The target was the SMC hinge domain of structural maintenance of chromosomes protein 4 from Dictyostelium discoideum.

Target sequence: SGIHGRLGDLGAIDQKYDVAISTAAFSQMDNIIVETTAAAEACVELLRKENLGRATFMILENLEYQRQNLGPVQTPNNTPRLFDLIKMKDEKKYATAFFTAVGHTLVADTLDEATKIA

Starting minibinder: SSVNKAWTAGAFEGILGENMKPGDSLSEWAKTATREQIKKAYKRIEEKVKENPDSELAVALLEALLSMLRRQLAKL

Computed backbone of the complex, before any changes:
Amino acid sequence: SGIHGRLGDLGAIDQKYDVAISTAAFSQMDNIIVETTAAAEACVELLRKENLGRATFMILENLEYQRQNLGPVQTPNNTPRLFDLIKMKDEKKYATAFFTAVGHTLVADTLDEATKIA
Amino acid sequence: SSVNKAWTAGAFEGILGENMKPGDSLSEWAKTATREQIKKAYKRIEEKVKENPDSELAVALLEALLSMLRRQLAKL
């Protein structure tokens, strides 16, 4: 159908990072992932027609430019990126969307928060 | 940054019109909604799924919205 689902449902992460990922991607995990602009437009029309409010869409065909940014990067103290810890249902398909959400978030920046909680 | 924007769209006076502010997404609305408001919205969206049984797009979109509400209920 061109509708993949809620971003947060398309990947998983070890439970010890749940607070970290919620903090880092607070608003984006509810984004709806769609393949094409046409799919997004059809979804928008349905939301309008049925008076279901608003939703935020991430359109995969428009996120391909992010693919050049996915590769390994040097991080302070070899700290992993939160992006690197996500087990995606289909990495080739969803990596650009998850990178848009958490591609610049280091686990150390959120791990201190998570360890205080854990 | 050269990020393509996520879309935000929809109507302000949806089936969830109670306490929904202009410009709110369903996700933003749900974060300040009561448990009872979320359950009401969930039930109405379930009804919309039944009204669109043959539309793969409608079912997929509506199930994503139900997942969003289910996730919020689990936090309350």

All structures were predicted, and every binding outcome was computed from them rather than measured.

## Mutant 1

The starting design, the first running best, received A9Y/E13L/G23S/S25W. Binder A9 had touched target V44 and paired with the A55 backbone; binder E13 lay near target N51, and G23 and S25 by target R54. This variant was predicted to bind more weakly.

Y9 spread across target A40, E41, V44 and F57, apparently displacing binder W7, while W25 reached target A55. Added bulk may have hurt, although no change was tested alone.

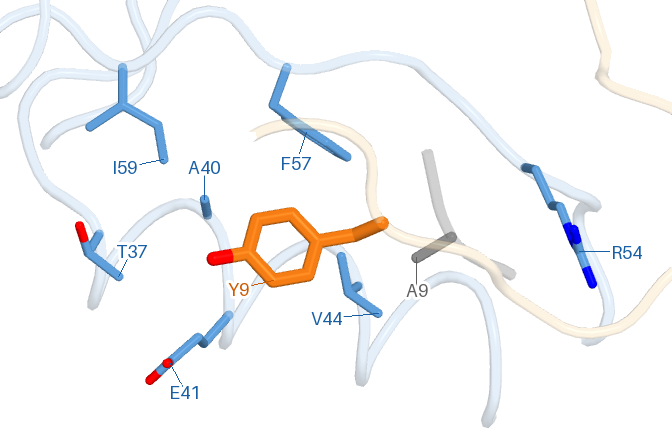
A9Y near target A40, E41, V44 and F57, with the old side chain gray, the new orange and target residues blue. Here and below, any dashes link polar atoms that lie close in one sampled model; some don't hold up in repeat predictions, and the text doesn't count them.

## Mutant 2

W7K/T8V/A9E/E13P mainly altered the binder strand, where W7 had covered target T37, A40, E41 and F57, and T8 had hydrogen-bonded to target T56. Predicted affinity was similar to that of the running best.

V8 now met target V44, and E9 formed a salt bridge with target R54, perhaps offsetting the lost aromatic contacts.

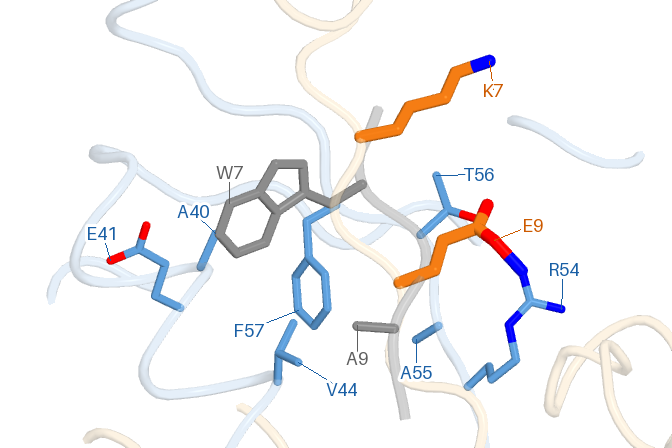
W7K and A9E near target V44, R54, T56 and F57.

## Mutant 3

N4K/A6L/T8S/G23Y replaced residues beside target Y65, F57, T56 and R54, respectively. Judged against the running best, it diminished predicted binding.

L6 gained target T56 through M58, but K4 lost target Y65 and S8 its hydrogen bond to target T56. As in mutant 1, replacing the flexible G23 may have strained its loop.

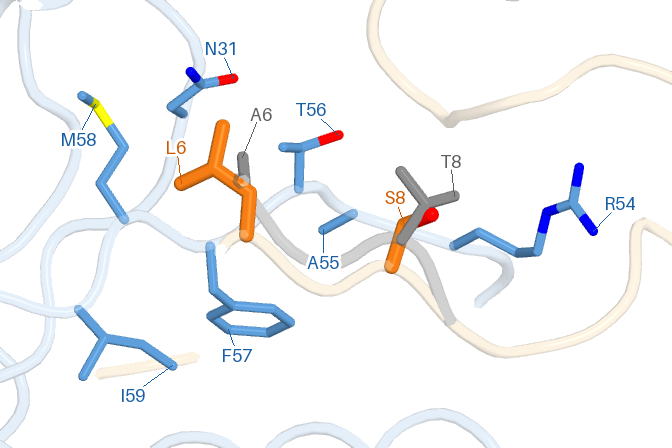
A6L and T8S beside target R54 through I59.

## Mutant 4

Next came G14S/K48R/L65F/R71H. G14 had grazed target N51, and L65 target I32, L47 and L52; K48 had paired with target E50, and R71 had abutted target R6. The variant was predicted to bind far more weakly.

R48 kept the salt bridge, while F65 pressed against target L47 and A55 and the binder shifted. The larger ring may have wedged the surfaces apart, though its effect was not isolated.

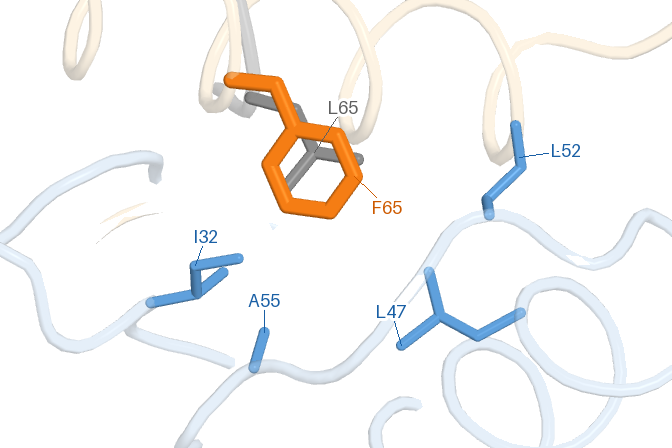
L65F among target I32, L47, L52 and A55.

## Mutant 5

V3N/A60I replaced a valine near target Y65 and an alanine against target I3. Computed affinity stayed about level.

I60 additionally reached target H4, but binder K31 lost target F26. Such gains and losses may have cancelled.

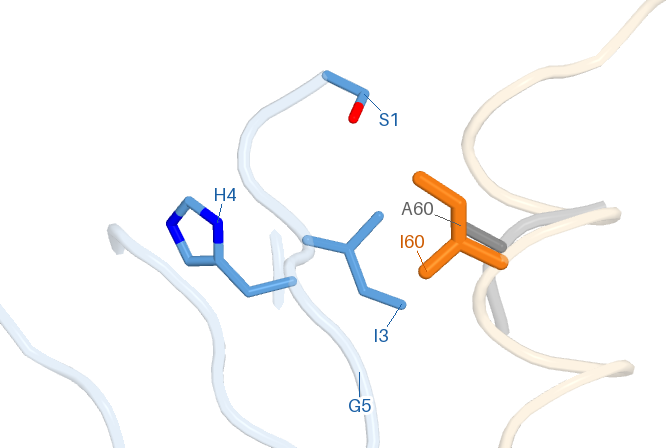
A60I beside target I3, H4 and G5.

## Mutant 6

N4D/I15H altered N4, which had touched target Y65, and I15, which had met target L52 and the N51 backbone. The pair made no appreciable difference to predicted binding.

D4 still hydrogen-bonded to target Y65 and H15 rested on target N51, suggesting that these loops accepted polar replacements.

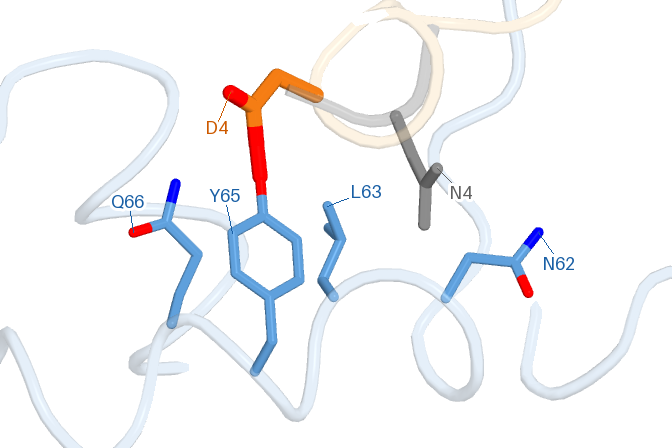
N4D near target N62 and Y65.

## Mutant 7

W7E/A9E/L26I/L57E changed two strand residues facing target A40 and V44, along with L26, bonded to target R54, and L57, against target I3, A42 and C43. The variant and the running best were predicted to bind about equally.

The binder shifted, E9 lost steady contact, and E57 retained only target I3. New contacts, including I26 with target L52, may have compensated.

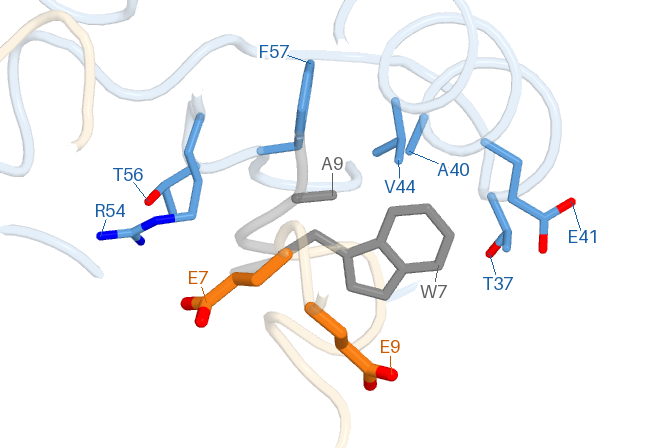
W7E and A9E near target E41, V44 and T56.

## Mutant 8

N52Y/M68I replaced an asparagine that scarcely reached target E50 and a methionine against target D30. Predicted affinity was higher, and this became the running best.

Y52 lay against target L46 and E50 and hydrogen-bonded to the latter, while I68 kept target D30. Tyrosine's ring and hydroxyl plausibly suited this partly nonpolar, partly charged patch, but either change could have contributed.

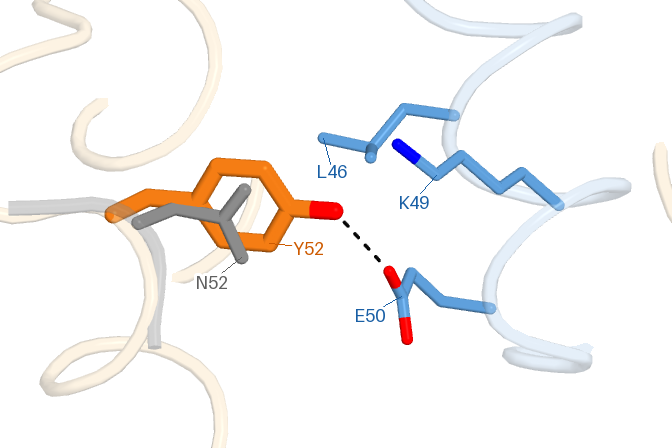
N52Y beside target L46, K49 and E50.

## Mutant 9

A6N/D24E/S25T/K31R followed. A6 had grazed target T56, D24 and S25 had flanked target R54, and K31 had touched target F26. Judged against the running best, the set slightly improved predicted binding and was carried forward.

T25 added target A55, R31 kept target F26, and N6 had no stable partner. Threonine's extra methyl group may have made the fit a little closer.

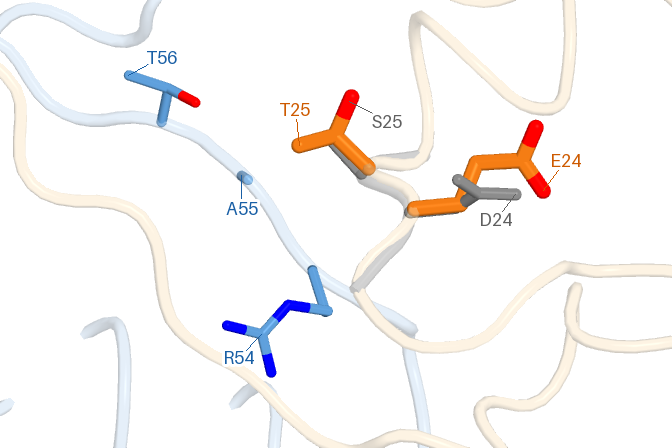
S25T and D24E near target R54, A55 and T56.

## Mutant 10

N4D/W7E/A9E/R31K altered residues then touching target I59, A40, V44 and F26, respectively. The variant was expected to bind about as tightly as the running best.

The binder shifted and E7 made little contact, but E9 formed a possibly compensating salt bridge with target R48.

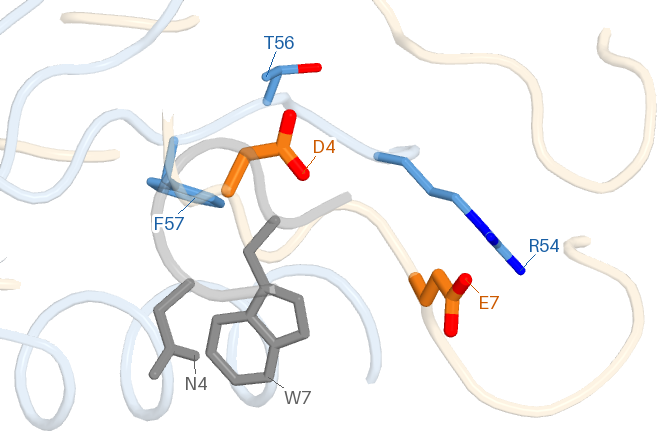
W7E and N4D near target R54, T56 and F57, with the old binder superimposed on the new pose.

## Mutant 11

N4Q/T8H replaced N4, against target I59, and T8, which had a backbone hydrogen bond with target R54. Modelled affinity was similar.

Neither new residue held a contact. The binder shifted, and a new backbone bond between its L16 and target N51 may have made up the difference.

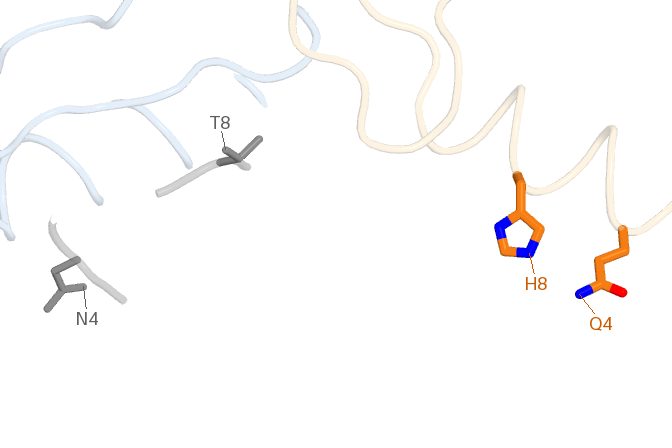
N4Q and T8H, with the old binder superimposed on the new pose and no target residue close enough to draw.

## Mutant 12

E24Y/T25Q changed E24, which had grazed target R54, and T25, which had rested on target R54 and A55. Relative to the running best, it reduced predicted binding.

Y24 remained peripheral, Q25 traded that packing for a hydrogen bond to target T56, and binder S27 lost its bond to target D30. Together with mutant 1, this suggested that position 25 preferred a small residue.

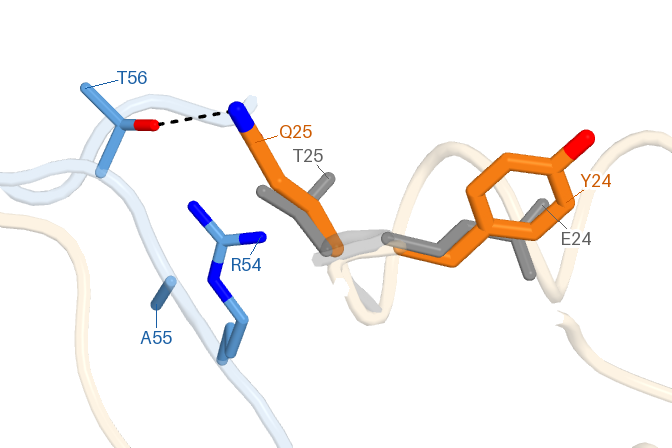
T25Q and E24Y near target R54, A55 and T56.

## Mutant 13

N6I/A9E/A11S/L61F came next. N6 had lacked a partner, A9 had met target V44, A11 target G53, and L61 target C43, L46, L47 and F57. The variant was predicted to bind much like the running best.

F61 gained target I32 but lost L46, and binder L57 and L65 each lost a contact. The ring seemingly redistributed packing without improving it.

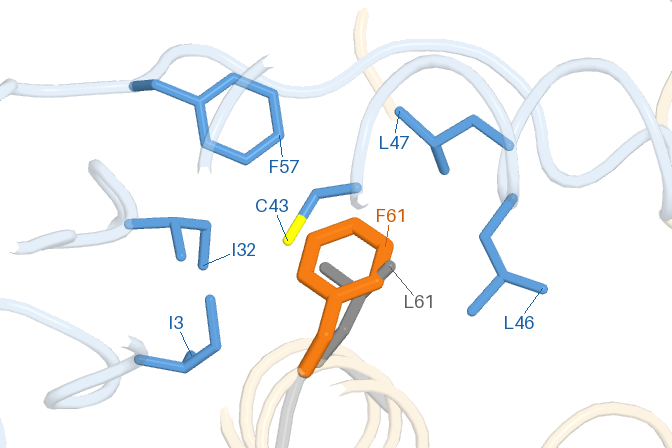
L61F among target I32, C43, L46, L47 and F57.

## Mutant 14

T8N/R71E replaced T8, bonded to target R54, and R71, close to the likewise positive target R6. Computed affinity was about the same.

The binder shifted and N8 made little contact. E71 still touched target R6 but approached target D9, probably exchanging one repulsion for another.

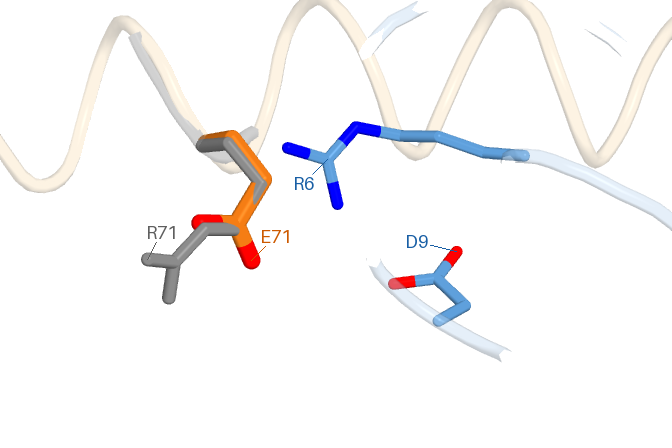
R71E beside target R6 and D9.

## Mutant 15

W7M/I15S/S27A/E56K changed W7, against target A40, E41 and V44, and residues by target L52, D30 and S1, respectively. Judged against the running best, it left predicted binding essentially unchanged.

S15 and A27 lost hydrogen bonds, but binder M7 and K5 gained backbone bonds to target F57 and I59. The extended pairing may have balanced the losses.

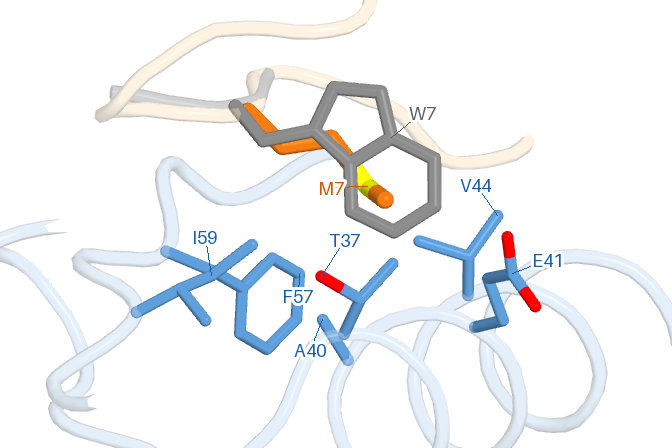
W7M near target A40, E41, V44 and F57.

## Mutant 16

K5F/N6I/G14D/L61F altered three loop residues with little or no target contact, plus L61 in the target's nonpolar patch around L47. The variant was predicted to bind about as well as the running best.

F61 repeated its exchange of target L46 for I32. F5 gained target I59, N62, L63 and Y65; the contacts did not explain why this brought no benefit.

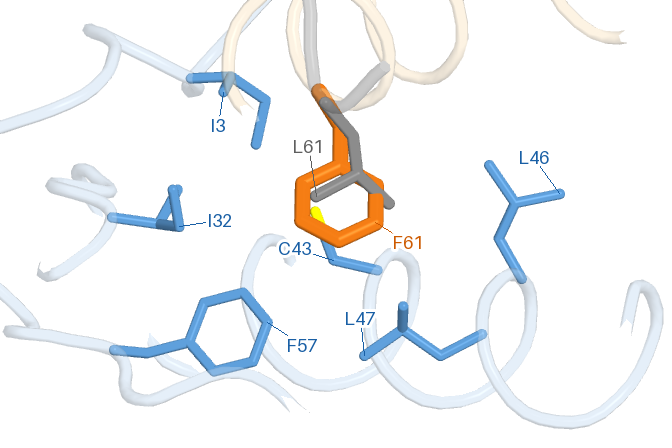
L61F near target I32, C43, L47 and F57.

## Mutant 17

In F12E/L26V/I45L/R71A, the old F12 had lacked a partner, L26 had paired with the target R54 backbone, I45 had grazed target L52, and R71 had abutted target R6. Predicted affinity was higher, and the changes were kept.

V26 preserved the backbone bond, E12 lay loosely by target R54, and binder G10 and A11 engaged target R48. Neutral A71 plausibly relieved repulsion from target R6 without opposing target D9, although the four changes were not separated.

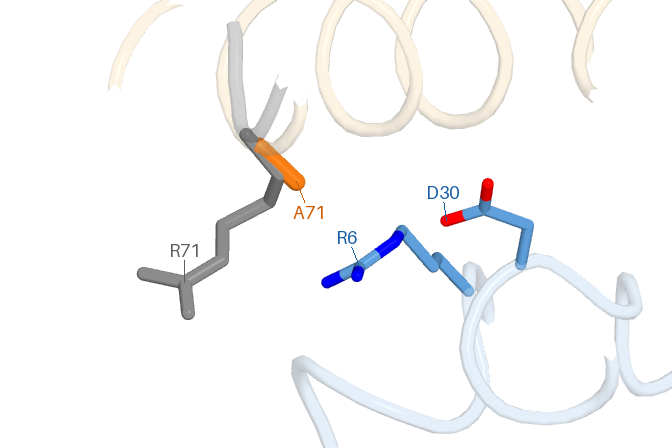
R71A near target R6 and D30.

## The resulting design

Mutant 17 was the overall best, predicted to bind far better than the start, with a confidently modelled interface. It carried A6N/F12E/D24E/S25T/L26V/K31R/I45L/N52Y/M68I/R71A.

Final sequence: SSVNKNWTAGAEEGILGENMKPGETVSEWARTATREQIKKAYKRLEEKVKEYPDSELAVALLEALLSILRAQLAKL

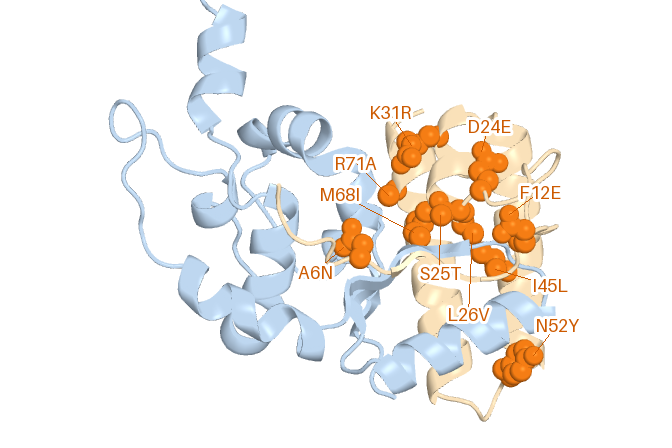
The final complex, with the target pale blue, the binder pale orange and side chains differing from the start as orange spheres.

The predictions favored a binder whose strand, at positions 7 to 9, paired with the backbone of target A55 and F57, supported by backbone bonds from binder 11, 15 and 26 to target G53, N51 and R54. The strand tolerated varied side chains. Alongside it, the nonpolar helix face of binder L57, A60, L61 and A64 covered target I3, I32, C43, L47 and F57. Binder S27, K48 and S67 supplied polar partners for target D30, E50 and D9.

Because changes came in groups, individual preferences remained inferences. The favored combinations had tyrosine at binder position 52, isoleucine at 68, threonine at 25 and a small neutral residue at 71. The predictions argued against aromatic bulk at 9 or 65, large side chains at 25, and replacing G23.